Reshaping a minibinder against a pyridoxamine 5'-phosphate oxidase domain protein

The target was a pyridoxamine 5'-phosphate oxidase N-terminal domain-containing protein. Its binding site combined strands, loops and parts of helices.

Target sequence: MTWKSNFEKGKEVVLATSSKDNIPNANIVISLGFVDDKLLVADCQMNNTIKNLKENQNICVVGGYFRIKGKVEIYSSGKYFDLCVKDNSDYKVNNAILITINDIFDLDKITSVE

The binder was a helical minibinder of 88 residues, which began as: SSNLSPANRKLKEEAEALVKRIVKEAEELWDKKDDIGEAEYRRQAQALKKELQAMERRVKAWLDREGTEDSRETYKKVRKALLLYFVD

The predicted pose of the binder on its target:
Amino acid sequence: MTWKSNFEKGKEVVLATSSKDNIPNANIVISLGFVDDKLLVADCQMNNTIKNLKENQNICVVGGYFRIKGKVEIYSSGKYFDLCVKDNSDYKVNNAILITINDIFDLDKITSVE
Amino acid sequence: SSNLSPANRKLKEEAEALVKRIVKEAEELWDKKDDIGEAEYRRQAQALKKELQAMERRVKAWLDREGTEDSRETYKKVRKALLLYFVD
Repeated sequence: MTWKSNFEKGKEVVLATSSKDNIPNANIVISLGFVDDKLLVADCQMNNTIKNLKENQNICVVGGYFRIKGKVEIYSSGKYFDLCVKDNSDYKVNNAILITINDIFDLDKITSVE
Repeated sequence: SSNLSPANRKLKEEAEALVKRIVKEAEELWDKKDDIGEAEYRRQAQALKKELQAMERRVKAWLDREGTEDSRETYKKVRKALLLYFVD
């Protein structure tokens, strides 16, 4: 399945978020890959992204020519947080961002991924 | 490891040392953000960002010229620090 390769651990992806007042933000982050079929990202010093996600859990993620839409859970301890710390041991991790995928769109072929 | 020229070894060491210093300083700066205020925080963070961006350009040129494992690894380290601390 080729769409997943665009979000594998180490890939740079765009996170699009918005405030509760619909003010958008976009940011480039490094994917930590898939855990429990969800996408994992570490928050070290996110600012606008983490503020948005705390008041609006909706997220759009772009990797290559694929667009994911989903919802975020934020963890400051536990399994997903520990994985973020393990993969970022030289850095101070503040949160784990775990993304449940609700739909995937192929922006090149202009179709939903099944 | 790899056979590095003296110049490339020096660049790799400079990049790794810079990343370690900038990360430490960025973390210290974040911890005092409330004390110094948002405008001063942004000014100091921008200065740290500019130092890493200058190194990113040097290491990118090395990567583009040679495409070695050491150049890719060094570039990824600089890039990761920029993305974790200075893009949002």

All structures and outcomes here came from computational prediction, and real binding may differ.

At the start, the binder's first helix lay against target Gln45, Tyr91 and Lys92. Its third helix reached these residues too, along with target Glu12, Ile28 and Ile30, and its tail met the target stretch from Met46 to Thr49. Each design made one swap in the parent sequence, meaning the best sequence found up to that point.

The first swap, V87P, replaced a valine in the binder's tail that only grazed target Asn27 and Ile28. Introducing it increased the predicted affinity, and this design became the parent sequence. The proline rested against target Asn27, Gln45 and Met46. Binder Trp30, Lys33 and Glu38 gained contacts with target Asn47, although binder Asp88 lost some of its own. Proline restricts the backbone, so it may have held the tail in a shape that suited the site.

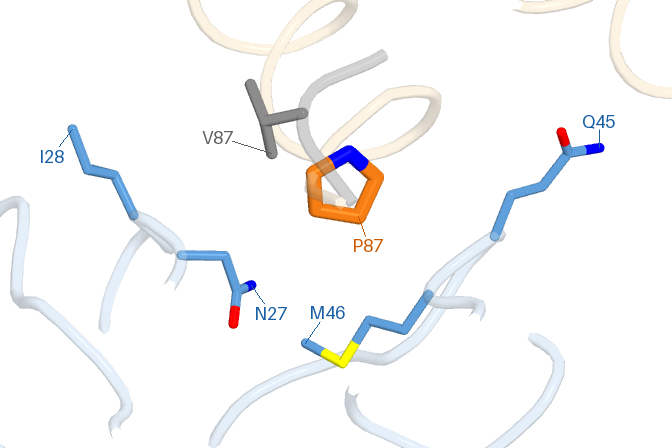
V87P is shown with target Asn27, Ile28, Gln45 and Met46, with the old side chain gray, the new one orange and target residues blue. The close-ups each come from a single predicted structure, whose polar contacts are dashed; the text follows the consensus of the predictions, so the two can differ.

P87H exchanged that proline, with its contacts to target Asn27, Gln45 and Met46, for histidine. The variant's modelled affinity was far lower than that of the parent sequence. Histidine hydrogen-bonded to target Asn27 and still met Met46, but no longer lay against Gln45. The added bond apparently could not replace the fit of proline's compact ring.

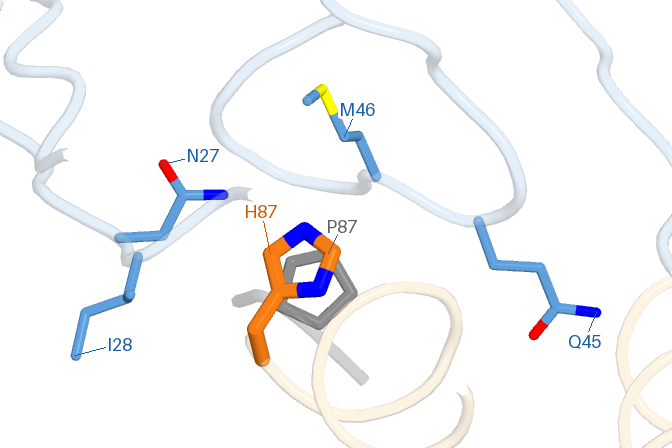
P87H is shown beside target Asn27, Ile28, Gln45 and Met46.

Y41D, in the binder's second helix, replaced a tyrosine that lightly brushed target Gln45 and Asn47. The swap was predicted to be strongly unfavorable. Aspartate made no lasting target contact, binder Ala26 lost its hydrogen bond to target Gln45, and binder Trp30 and Lys33 let go of target Asn47. The aromatic ring may have supported these neighbors, a role that its direct contacts would not reveal.

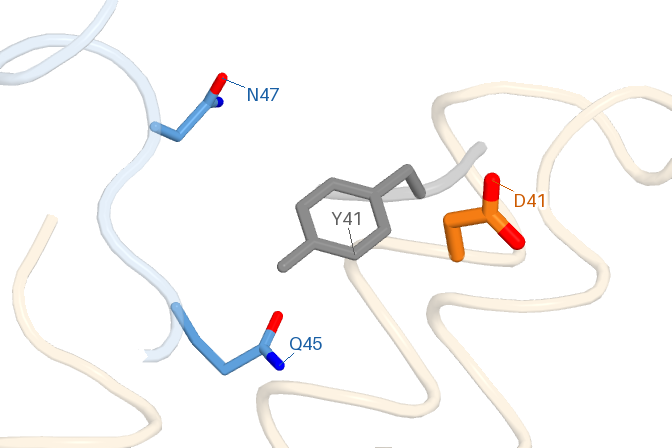
Y41D is shown near target Gln45 and Asn47.

A26H changed a first-helix alanine whose backbone hydrogen-bonded to target Gln45. With it in place, the binder was predicted to underperform the parent sequence. Histidine only skimmed target Gln45 and Tyr91, and both the backbone bond and binder Trp30's contact with that glutamine disappeared. Even a backbone bond can depend on the side chain, and here extra bulk probably prevented a close approach.

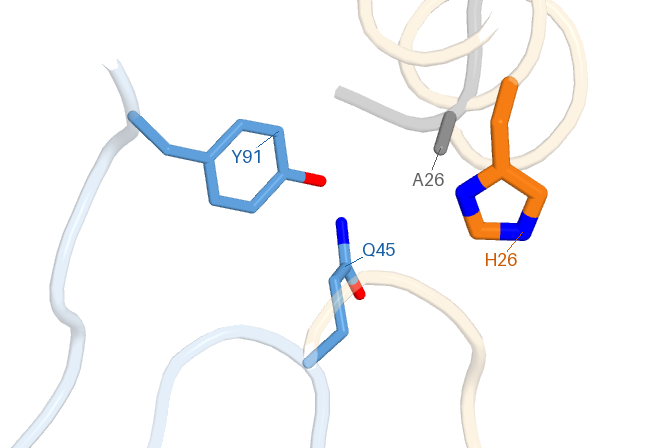
A26H is shown with target Gln45 and Tyr91.

V23I enlarged a first-helix valine that sat against target Tyr91. The variant's computed binding paralleled that of the parent sequence, so valine stayed. Isoleucine touched the same tyrosine, and its extra carbon found no new partner.

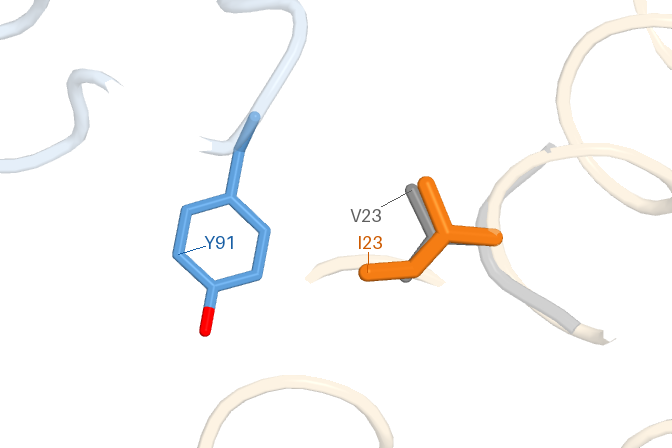
V23I is shown next to target Tyr91.

Y85S removed a third-helix tyrosine that contacted target Cys44, Gln45 and Tyr91 and hydrogen-bonded to the backbone of target Lys92. The swap left predicted affinity about unchanged and was not kept. Serine scarcely reached target Gln45 and Tyr91, and hydrogen bonds elsewhere to target Gln45 and Asn47 were lost. New contacts may have compensated, including a bond from binder Ala81's backbone to target Tyr91 and packing between binder Leu84 and target Ile30.

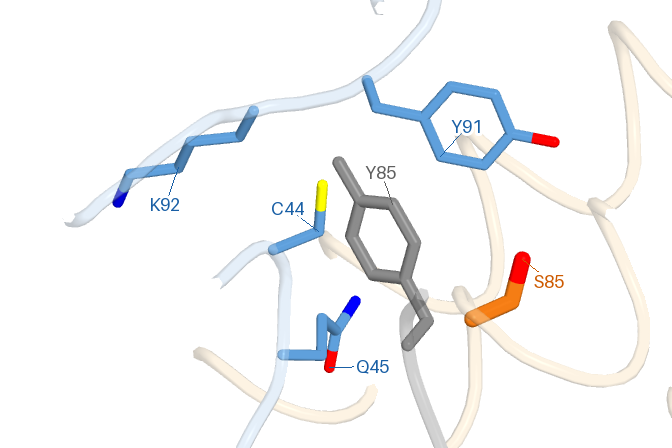
Y85S is shown among target Cys44, Gln45, Tyr91 and Lys92.

K33M replaced a first-helix lysine that hydrogen-bonded to target Asn47. Modelled affinity was about the same as that of the parent sequence, which was retained. Methionine had no stable target contact, suggesting that the lysine's bond contributed little.

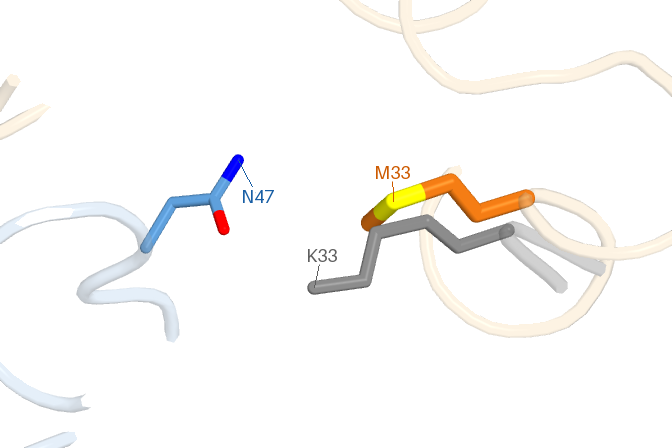
K33M is shown near target Asn47.

D31N neutralized a first-helix aspartate that formed a salt bridge with target Lys92. It had essentially no predicted effect and was not carried forward. Asparagine did not engage the target. Salt bridges exposed to water often yield little net energy, which may have been the case here.

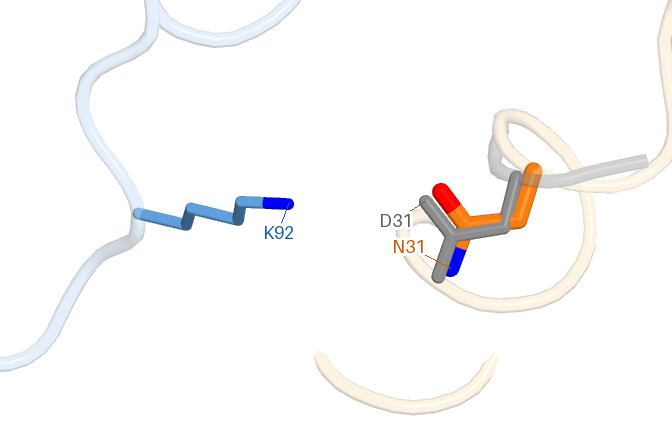
D31N is shown with target Lys92.

E27L put leucine in place of a first-helix glutamate that, in the parent sequence, only grazed target Gln45, Tyr91 and Lys92. With this swap, the binder was predicted to fall far short of the parent sequence. Leucine leaned on target Lys92, while binder Trp30 lost target Asn47. Removing a negative charge near the lysine may have mattered, but the contacts did not explain so large a drop.

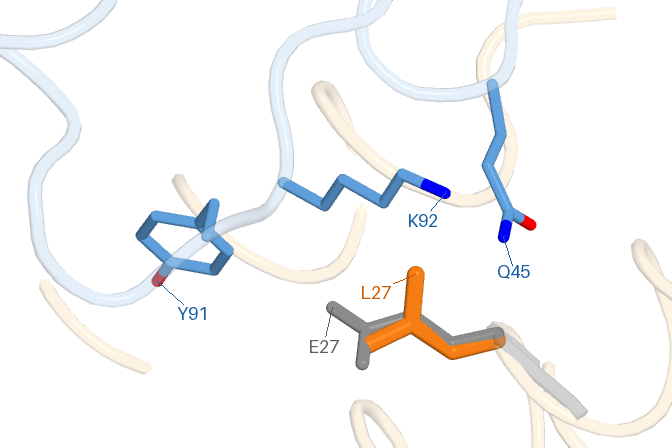
E27L is shown beside target Gln45, Tyr91 and Lys92.

D88Y changed the binder's terminal aspartate, which hydrogen-bonded to the backbone of target Asn47, Asn48 and Thr49 and to that threonine's side chain. In predicted binding, the variant underperformed the parent sequence. Tyrosine lay against target Asn47 and Asn48 and bonded to Thr49 through its own backbone, but the wider network was gone. A small carboxylate can accept bonds from closely spaced backbone amides, where a bulky ring probably fitted less well.

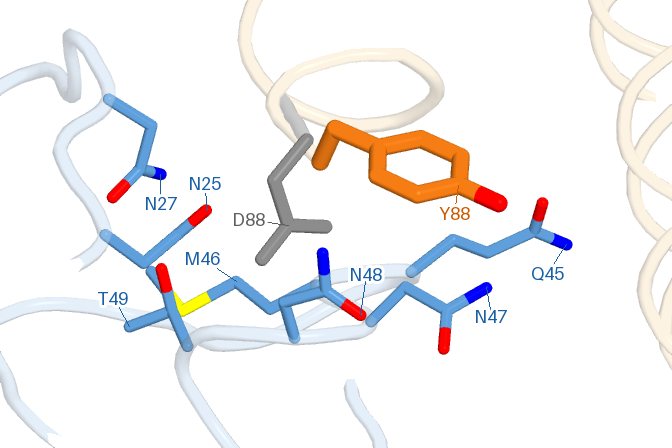
D88Y is shown with nearby target residues, including Asn47, Asn48 and Thr49.

A45K placed lysine in the binder's second helix, where alanine had made no lasting target contact. Introducing it increased the computed affinity, and the design, now carrying V87P and A45K, became the parent sequence. The lysine hydrogen-bonded to target Gln45, and binder Asp88 regained target Met46, although some contacts with target Asn27 and Asn47 lapsed. The long side chain likely bridged a gap that alanine could not.

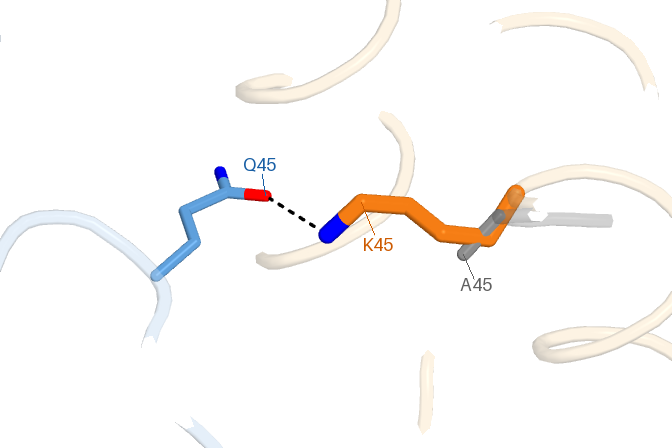
The binder's A45K swap is shown with target Gln45.

Y85S was then made in this new parent sequence, again removing the ring that touched target Cys44, Gln45 and Tyr91 and bonded to the Lys92 backbone. Predicted affinity was about the same, and tyrosine stayed. Serine made only faint contact, and binder Leu84 lost its backbone bond to target Gln45. Binder Glu27 and Asp31 engaged target Lys92, perhaps offsetting the losses.

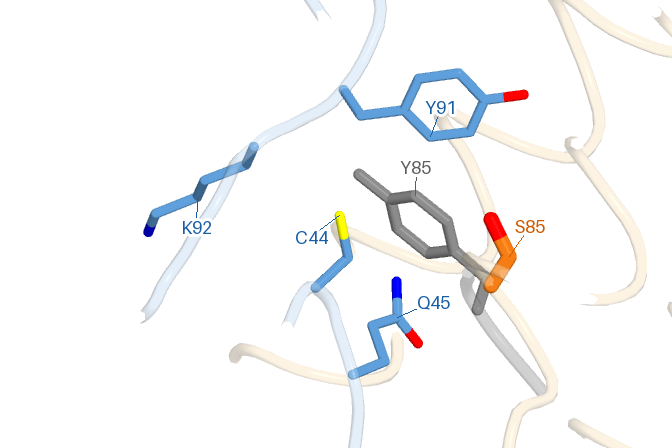
Y85S is shown with target Cys44, Gln45, Tyr91 and Lys92.

A26R put arginine at the first-helix alanine whose backbone bonded to target Gln45. The computed effect on binding was strongly unfavorable. Arginine hardly touched that glutamine, the backbone bond vanished, and binder Trp30 and Lys45 lost their hold on it too. Together with the histidine result, this suggested that the position had little room for a large side chain.

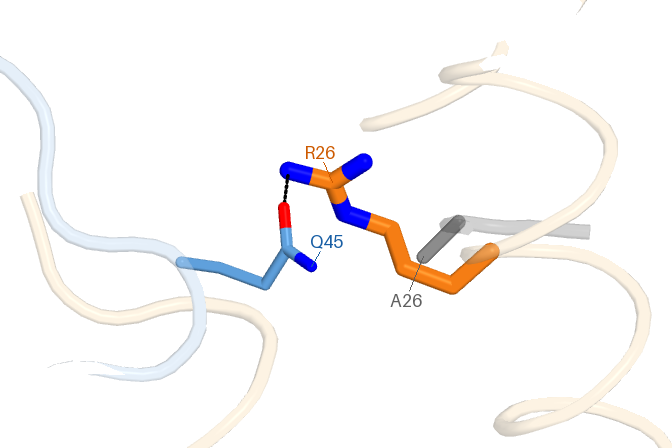
A26R is shown next to target Gln45.

K80M replaced a third-helix lysine that lay along target Ile30 and Tyr91 and hydrogen-bonded to target Asn88 and the backbone of target Asp87. With methionine in place, the binder was expected to underperform the parent sequence. The nonpolar contacts survived, but the hydrogen bonds did not. Methionine resembles lysine's hydrocarbon stem, so the comparison pointed to a useful role for the charged tip.

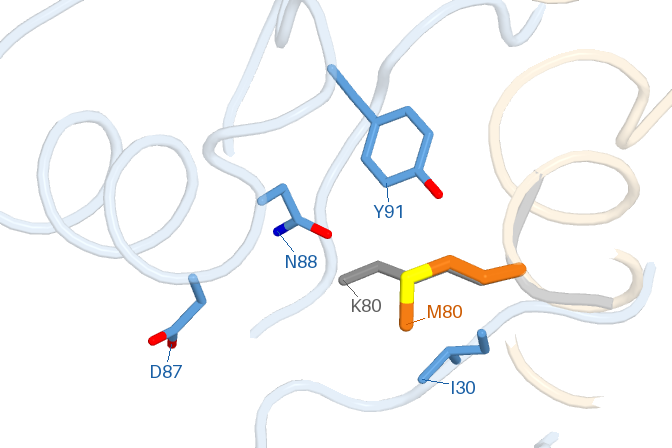
K80M is shown among target Ile30, Asp87, Asn88 and Tyr91.

K10R changed a first-helix lysine with no stable target contact. The variant's modelled binding paralleled that of the parent sequence, and the swap was dropped. Arginine kept the positive charge and likewise stayed clear of the target.

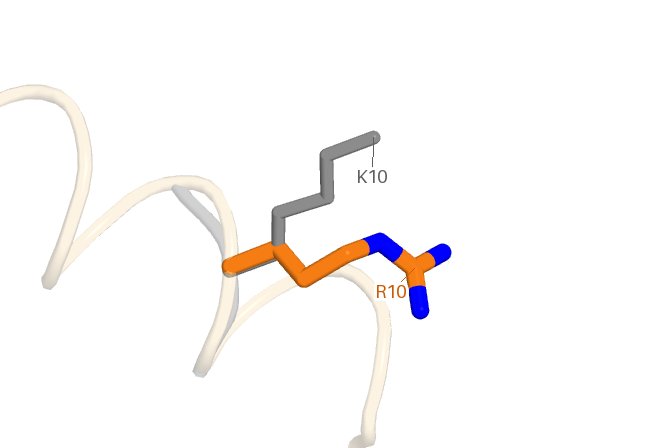
K10R is shown with no target residue close enough to draw.

D31E lengthened the first-helix aspartate, which by now only brushed target Lys92. The swap left predicted affinity about unchanged and was not adopted. Glutamate formed a salt bridge with that lysine. Since neither losing this bridge earlier nor gaining it here mattered much, it was probably a minor contributor.

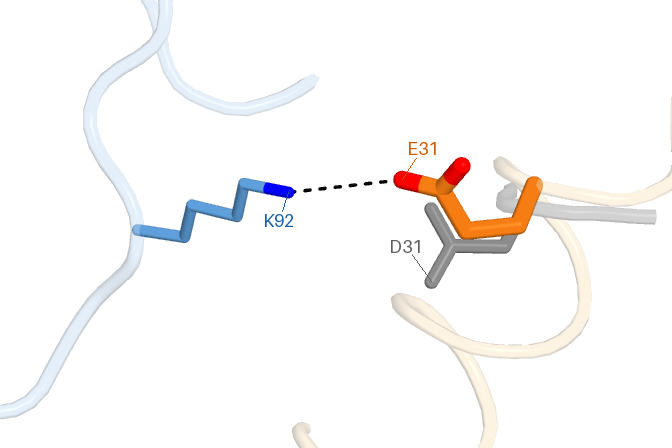
D31E is shown beside target Lys92.

D88P replaced the terminal aspartate, which touched target Met46 and hydrogen-bonded along target Asn47 to Thr49. Computed affinity was about the same as that of the parent sequence, so aspartate stayed. Proline made only glancing contacts, while binder Glu27 and Asp31 engaged target Lys92. The aspartate's bonds thus seemed dispensable, and tyrosine's earlier penalty may have owed more to bulk than to lost bonds.

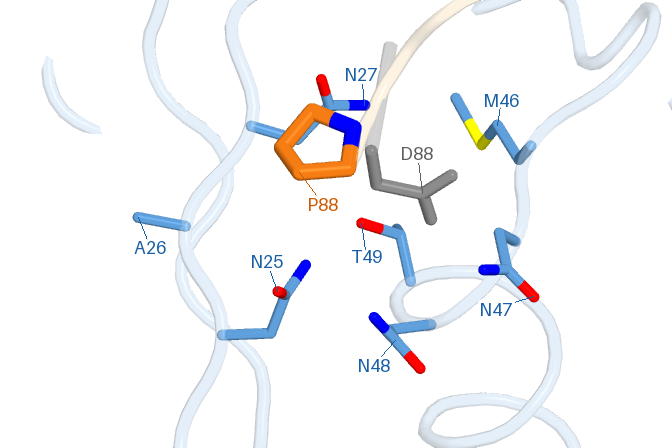
D88P is shown with nearby target residues, including Asn25, Asn27, Asn47, Asn48 and Thr49.

E16D shortened a first-helix glutamate that made no lasting target contact. It had no appreciable predicted effect and was not kept. Aspartate also sat away from the target, as might be expected for a conservative swap outside the interface.

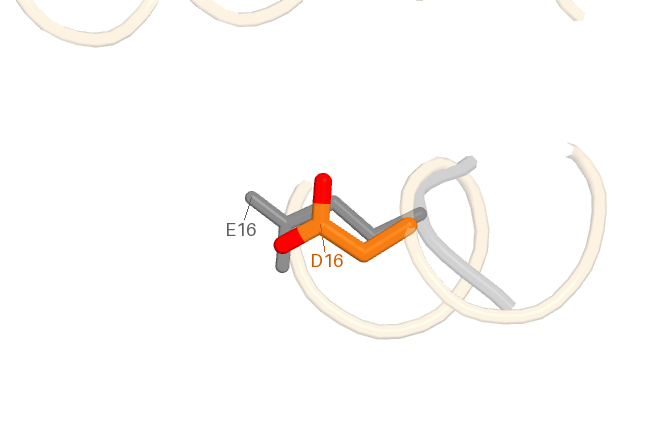
E16D is shown without target residues, none being near enough to draw.

The best design carried V87P and A45K, and its predicted binding was far better than that of the starting design.

Final sequence: SSNLSPANRKLKEEAEALVKRIVKEAEELWDKKDDIGEAEYRRQKQALKKELQAMERRVKAWLDREGTEDSRETYKKVRKALLLYFPD

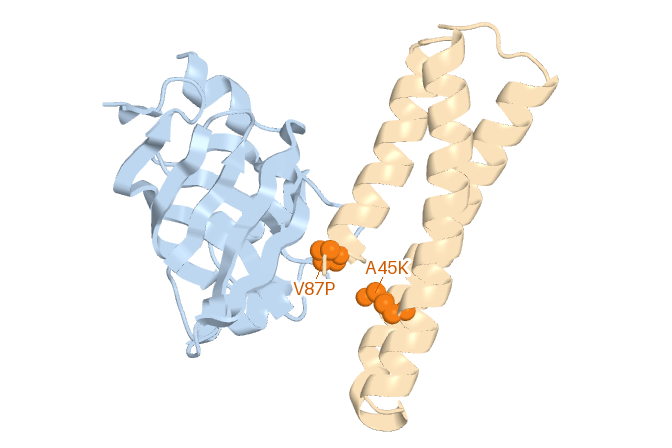
The whole final complex is shown with the target pale blue, the binder pale orange and the V87P and A45K side chains as orange spheres.

Overall, the predictions favored a binder that surrounded target Gln45, using the backbones of binder Ala26 and Leu84, the ring of Trp30 and the long polar reach of Lys45. They favored proline at binder position 87, against target Gln45 and Met46, and lysine at binder position 80, where it could both pack and hydrogen-bond. Binder Val23, Leu83 and Leu84 supplied nonpolar cover across target Ile28, Ile30, Cys44 and Tyr91, while binder Arg79 paired with target Glu12. The binder's Trp30, Arg79, Leu83 and Leu84 were never swapped, so their value was inferred from contacts alone.

On the binder, the predictions disfavored large side chains at position 26, aspartate in place of Tyr41, leucine in place of Glu27, methionine at 80, histidine at 87 and tyrosine at 88. They tolerated isoleucine at 23, serine at 85, proline at 88 and the swaps tried at 10, 16, 31 and 33. A richly connected residue could be replaceable and a lightly connected one important, so the favored binder kept Glu27 and Tyr41 as well as its close fit around target Gln45.